# Mutating a nanobody against a clostridial ribonuclease P protein

The target is the ribonuclease P protein component from Clostridia.

Target sequence: MKNALKREKDFNYVFNKGKRVGCRTLTMVYAKSNELKVGFCVSKKHGKAVKRNYVKRVLRSAFHEYSKTLGDYYIAFIPKIRDTYCLKEISKDMQYLFSKENLFK

Starting nanobody, numbered sequentially like the target: QVQLVESGGGLVQPGGSLRLSCAASGFDFDFVDMYWVRQAPGKGPEWLSHMSGFFGTTKYTDSVKGRFTISRDNAKNTLYLQMNSLKPDDTAVYYCVARLVGEEGVLYWGQGTQVTVSS

Here is the predicted structure of the unmutated complex.
């Protein structure tokens, strides 16, 4: 994924300097930057490896719907613990968070 | 209502071992930076160990390196400090400290647990 947040220092930047906002399916932490990067924070509490990979794919697919319309931010998503994760709900919640925080261009 | 509750302190002879636990609730534990801090009577706080939230990177102050091990069990929302080869100088109140994501400059402290190393 070409917009991936990867380096530990970049995660530390967004976690330590960023703003945390939550909604029903997601917690988002974001900070202003010179480029758009996104990370998906999925743990063993979200499920076994197969489920964790599925959750990451849903998050990536939902994020991709908005990636060209967002400003330059580092963003980390932490999905809430749920039995099921559906693209439609996640996409709606991402749009809500981006709109609420004025992250669209 | 962030809560951090330490346990596992007590009286131990020099050379002994203890494992401290810190039960966490009220926040997304898995991605939170966690610290162990101790304070001996009449002294300032000493920041002993750090575990980063996302990457799990650990760091130790020189006085405990090689003797103390920080770890966490995300399934149990619990942070640990394994303390080996304890010395009288390790006598202190030990605190669990959390830095939550997206809350710059804010630290949450537990109530502390007493460790006494004495013959």
């Amino acid at each position: 994924m070409k917009n991936a947040l990867k380096r530990e220092k970049d995660f530390n930047y967004v976690f330590n300097k960023g703003k945390r906002v939550g909604c029903r399916t997601l917690t988002m932490v974001y900070a202003k930057s010179n480029e758009l990067k996104v990370g998906f924070c999925v743990s063993k509490k979200h499920g076994k490896a197969v489920k964790r990979n599925y959750v990451k794919r849903v998050l990536r697919s939902a994020f991709h719907e908005y990636s060209k319309t967002l400003g330059d931010y580092y963003i980390a998503f932490i999905p809430k613990i749920r039995d099921t994760y559906c693209l439609k709900e996640i996409s709606k919640d991402m749009q809500y968070l981006f709109s609420k925080e004025n992250l669209f261009k | 209502q962030v809560q951090l509750v330490e346990s596992g302190g007590g009286l131990v002879q020099p050379g002994g071992s203890l494992r401290l636990s810190c039960a966490a609730s009220g926040f997304d534990f898995d991605f939170v930076d966690m610290y162990w801090v101790r304070q001996a009577p009449g002294k300032g706080p000493e920041w002993l160990s750090h575990m980063s939230g996302f990457f799990g990177t650990t760091k130790y102050t020189d006085s405990v390196k090689g003797r103390f091990t920080i770890s966490r069990d995300n399934a149990k929302n619990t942070l640990y400090l394994q303390m080996n080869s304890l010395k009288p100088d390790d006598t202190a109140v030990y605190y669990c400290v959390a830095r939550l994501v997206g809350e710059e400059g804010v630290l949450y402290w537990g109530q502390g647990t007493q460790v006494t190393v004495s013959s």

All structures and effects described here come from computation, and none has been measured experimentally.

## Contacts from CDR1 and CDR2

The first variant makes D30Q in the nanobody's CDR1, where D30 hydrogen-bonds to target S43 and forms a salt bridge with K45. The mutation is predicted to impair binding, so the starting design remains the current lead. No reliable complex emerges. Glutamine is longer and uncharged, which suggests that the short carboxylate matters here.

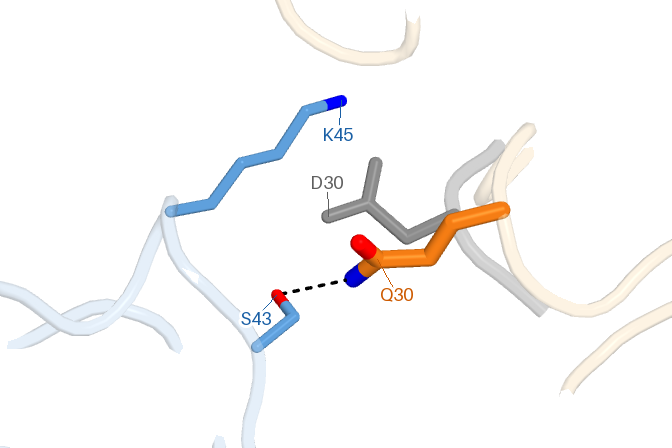
D30Q beside target S43 and K45, with the old side chain gray, the new one orange and target residues blue. Only one of the repeated predictions is pictured each time, with dashes for its possible hydrogen bonds; some don't hold up in repeat predictions, and the text doesn't count them.

In CDR2, F54M replaces a ring resting against target F11, F15 and C41. Binding is predicted to improve, and this variant becomes the current lead. Methionine still touches F11 and C41. It adds no partner, but its flexible chain may fit this hydrophobic patch more comfortably.

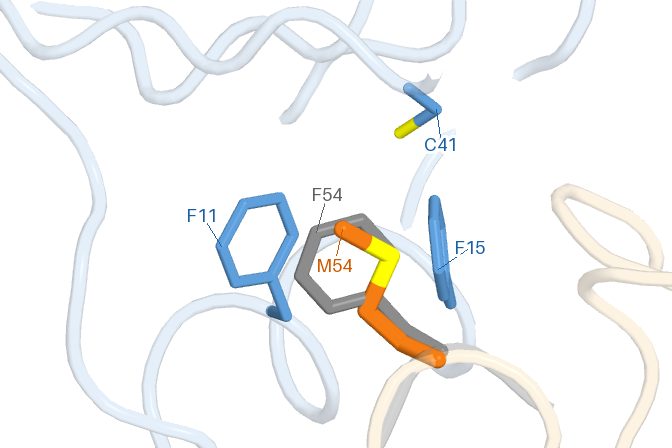
F54M with target F11, F15 and C41.

## CDR3 and the aromatic contacts

E103Y alters a CDR3 glutamate that forms a salt bridge with target R20. It is predicted to impair binding and is dropped. The tyrosine lies against target K19 instead. Nanobody D28 picks up target R20 and I78, while nanobody E104 loses its salt bridge to K17. The rearrangement apparently fails to compensate for the lost charge pairs.

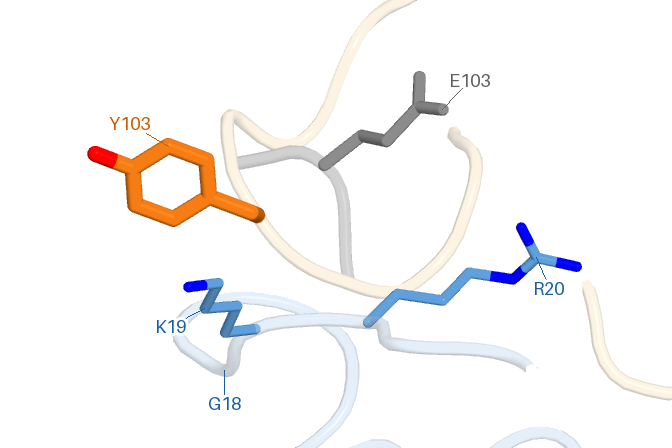
E103Y with target G18, K19 and R20.

Nanobody F55, in CDR2, lies across target R7, E8 and F11. The next variant, F55R, is predicted to impair binding, leaving the lead unchanged. Arginine forms a salt bridge with E8 but gives up R7 and F11, and the hydrogen bond from nanobody T57 to E8 disappears. A new charge pair seems a poor exchange for the ring's broad contact.

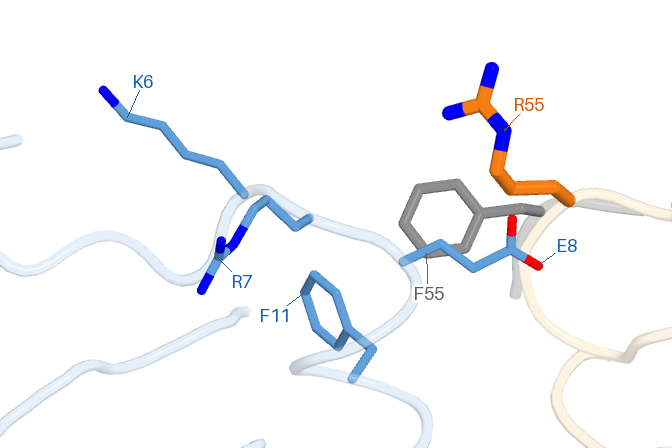
F55R with target K6, R7, E8 and F11.

R99H changes a CDR3 residue that only grazes target N16. Predicted binding is essentially unchanged, and the lead keeps R99. Histidine sits more fully against N16, but this contact appears to contribute little.

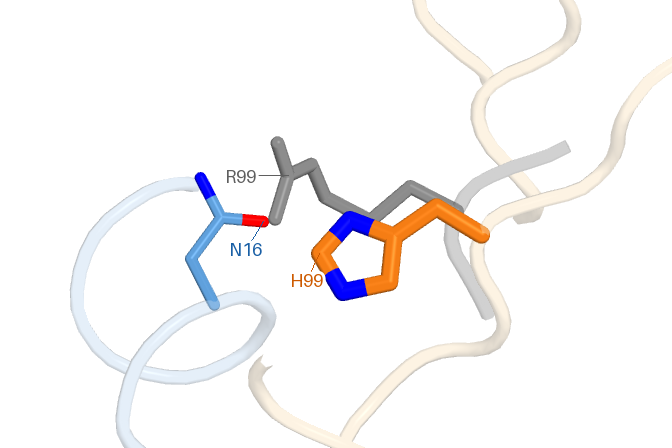
R99H beside target N16.

In CDR1, F31L replaces a ring nestled against target C41, V42, S43 and I78. This is predicted to impair binding severely, so F31 stays. The variant cannot be placed on the target with confidence. Leucine is also hydrophobic, so the site probably depends on the ring's size and flat shape.

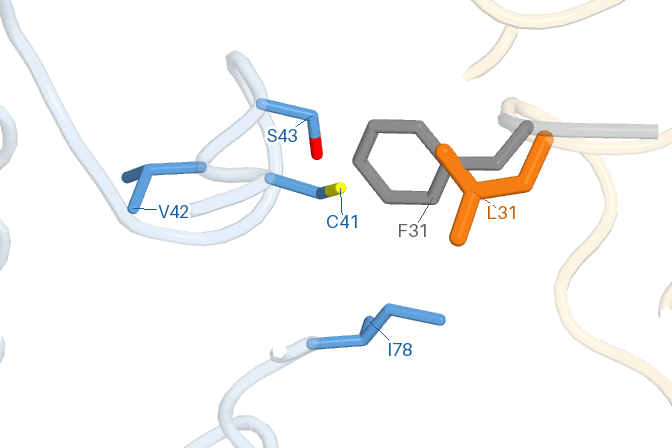
F31L with target C41, V42, S43 and I78.

L100P alters a CDR3 residue that just brushes target F15 and R20. The mutation is predicted to improve binding and joins F54M in the current lead. Proline makes only a glancing contact with F15. Nearby, nanobody D28 gains a salt bridge to target R20, while E103 fits less closely against that arginine. Proline restricts the backbone, so it may help by holding the loop in a suitable shape.

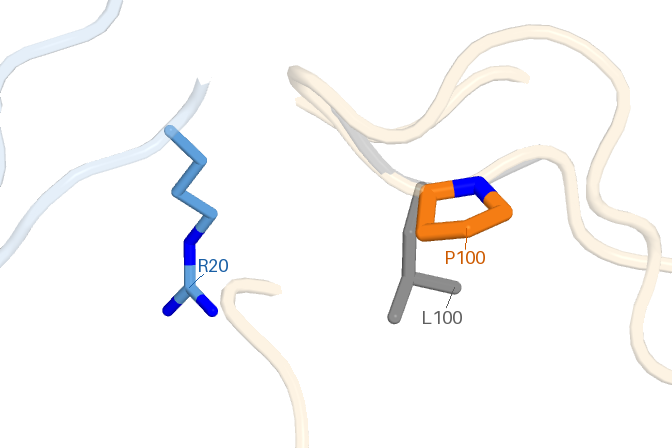
L100P near target R20.

## The surfaces around target F11 and C41

F55E puts a carboxylate in place of the nanobody ring that covers target R7, E8 and F11. A large impairment of binding is predicted, and the mutation is discarded. No dependable binding mode is found. Glutamate probably both sacrifices the aromatic contact and repels E8.

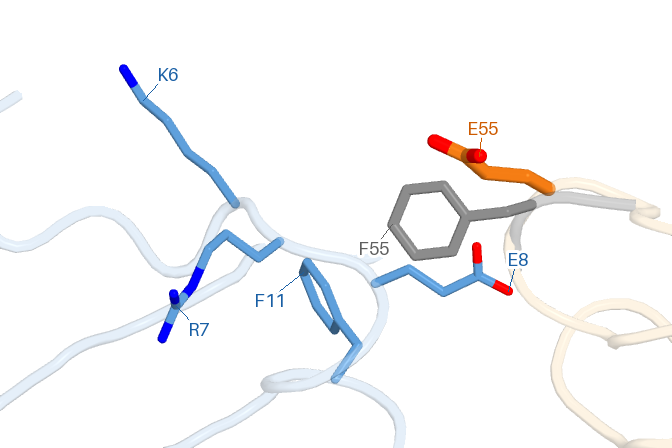
F55E overlaid on the earlier design's pose, with target K6, R7, E8 and F11.

F55Y adds a hydroxyl to that same ring. It is predicted to leave binding about the same, so the lead retains phenylalanine. Tyrosine keeps target E8 and F11 and hydrogen-bonds to the backbone of K6, but contact with R7 goes, as does the salt bridge from nanobody D28 to R20. With a six-membered ring preserved, gains and losses seem to balance.

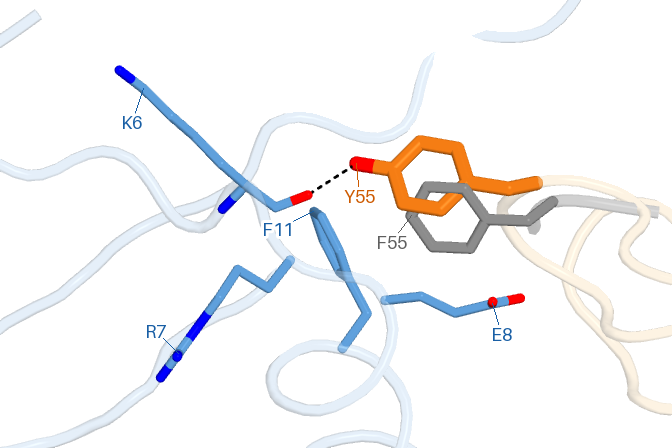
F55Y with target K6, R7, E8 and F11.

The next variant combines F31Y and S52Y. In the current lead, F31 contacts target F15, C41, V42 and I78, while S52 in CDR2 hydrogen-bonds to target E8. Together the mutations are predicted to impair binding greatly, and neither is kept. The complex cannot be modelled reliably. A buried hydroxyl at 31 or crowding at 52 could be responsible, but the pair does not distinguish them.

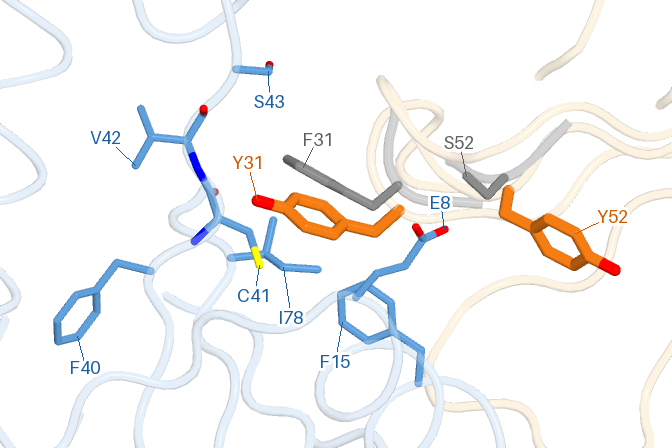
F31Y and S52Y overlaid on the earlier design's pose, with target E8, F15, F40, C41, V42, S43 and I78.

F55L places a branched aliphatic side chain where the nanobody's ring meets target R7, E8 and F11. Binding is predicted to be sharply impaired, and the lead stands. The variant's placement is uncertain. As at position 31, hydrophobicity alone appears insufficient.

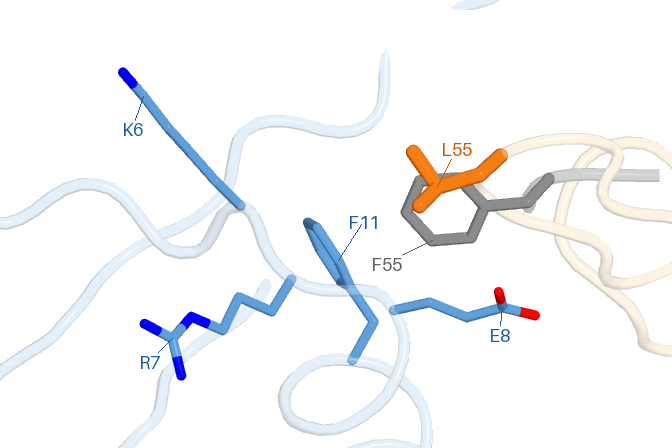
F55L with target K6, R7, E8 and F11.

D28Y and F55P come together, changing the CDR1 aspartate paired with target R20 and the ring over target R7, E8 and F11. The combination is predicted to impair binding severely and is set aside. It yields no trustworthy complex. Losing the ring at 55 is a plausible cause given the earlier variants, although the effect of D28Y cannot be separated.

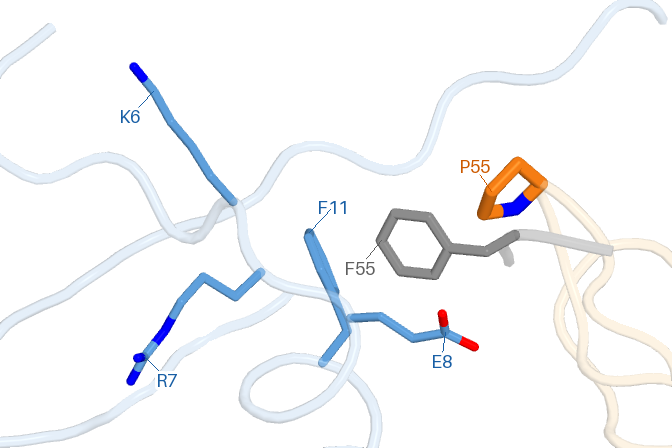
F55P overlaid on the earlier design's pose, with target K6, R7, E8 and F11.

F31V shrinks the nanobody side chain that reaches target F15, C41, V42 and I78. The prediction is a major impairment of binding, so the lead keeps F31. Valine touches only F15. Other contacts vanish too: nanobody D28 with target R20, framework N74 with K45, and V101 with V29. The ring may therefore help seat the whole nanobody.

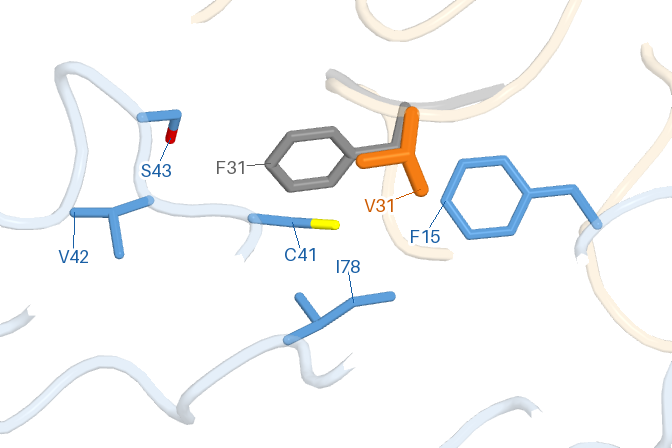
F31V with target F15, C41, V42, S43 and I78.

## CDR1, CDR2 and the CDR3 loop

D28F and E104P together remove the nanobody's salt bridges to target R20 and K17, respectively. This variant is predicted to improve binding greatly and becomes the current lead. F28 settles against target K45, H46, I78 and I81. P104 stays in contact with K17, and nanobody E103 regains its close fit against R20. The phenyl ring may bury additional nonpolar surface while proline stiffens CDR3, but neither mutation can be credited alone.

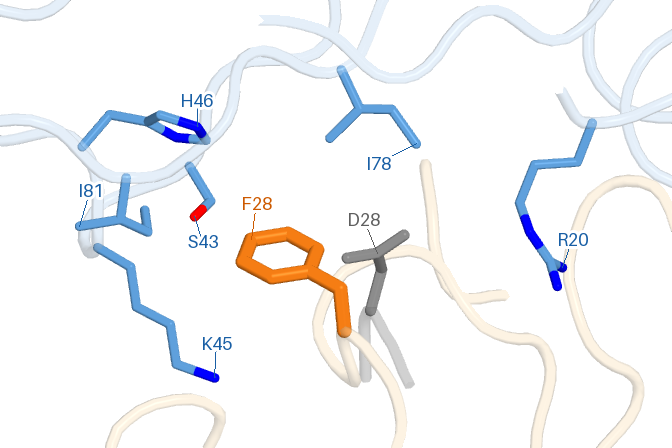
D28F with target R20, S43, K45, H46, I78 and I81.

F31W enlarges the nanobody ring lying against target C41, V42, S43 and I78. It is predicted to impair binding and is not adopted. Tryptophan keeps all these partners and also reaches target F15, so the contacts do not explain the loss. The larger ring may simply fit with more strain.

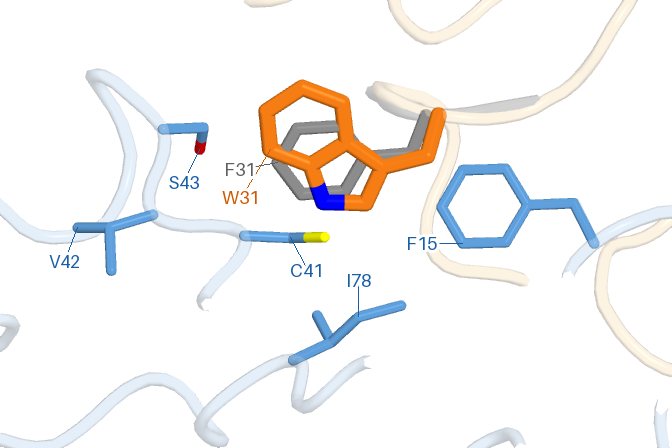
F31W with target F15, C41, V42, S43 and I78.

F55H offers target R7, E8 and F11 a smaller, more polar ring. Binding is predicted to be impaired, and F55 remains. Histidine retains E8 and F11 but loses R7, while nanobody F31 gains contact with target F15. Histidine probably covers this surface less well than phenylalanine or tyrosine.

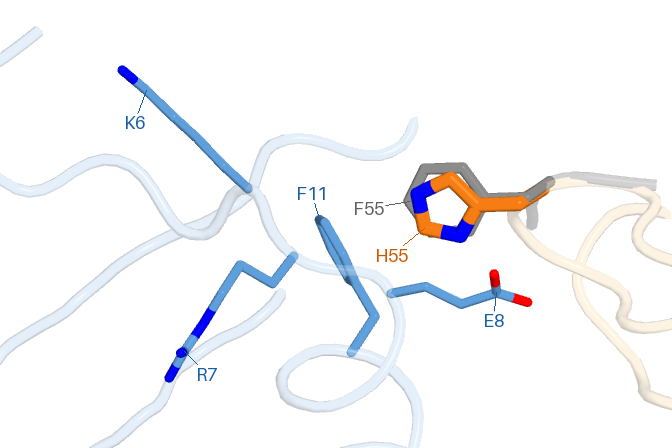
F55H with target K6, R7, E8 and F11.

G102E adds a side chain in CDR3, where the glycine backbone hydrogen-bonds to the backbones of target F15 and R20. The mutation is predicted to impair binding substantially and is rejected. Glutamate touches R20, but the backbone bonds disappear. Nanobody V101 also loses target V29, and E103 loses R20, salt bridge included. Glycine probably permits a close approach or backbone conformation that glutamate cannot match.

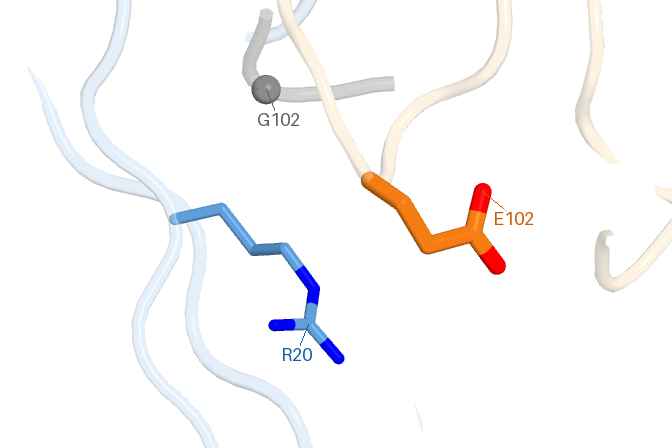
G102E beside target R20, with the old nanobody overlaid on the new pose.

## What this target wants from a binder

The best design carries D28F, F54M, L100P and E104P. Its interface is modelled with confidence, and it is predicted to bind far better than the starting nanobody.

Final sequence: QVQLVESGGGLVQPGGSLRLSCAASGFFFDFVDMYWVRQAPGKGPEWLSHMSGMFGTTKYTDSVKGRFTISRDNAKNTLYLQMNSLKPDDTAVYYCVARPVGEPGVLYWGQGTQVTVSS

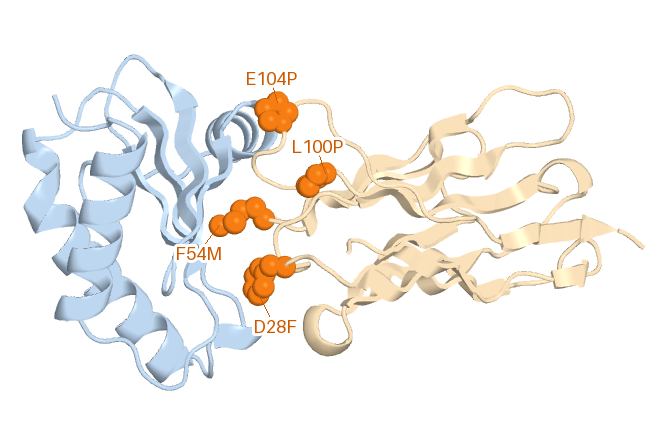
The final complex, with the target pale blue, the nanobody pale orange and side chains that differ from the start as orange spheres.

The predictions favor a nanobody with a hydrophobic core of closely fitted side chains. Position 31 prefers phenylalanine against target C41, V42, S43 and I78. Position 55 accepts phenylalanine or tyrosine over target E8 and F11, and methionine at 54 suits the patch around target F11, F15 and C41. Phenylalanine at 28, near target I78 and I81, is favored together with proline at 104.

Around this core, the predictions favor acidic nanobody residues at 30 and 103, facing target K45 and R20. In CDR3, they favor proline at 100 and glycine at 102 for backbone pairing. Nanobody S52 and T57 hydrogen-bond to target E8, and framework N74 and N77 to K45, although none was tested alone.

The changes to avoid, on these predictions, are smaller or larger side chains at 31, aliphatic, charged or small polar replacements at 55, loss of the charge at 30 or 103, and added bulk at 102. An extra contact or salt bridge is no guarantee of better predicted binding, especially when it displaces a well-fitted ring.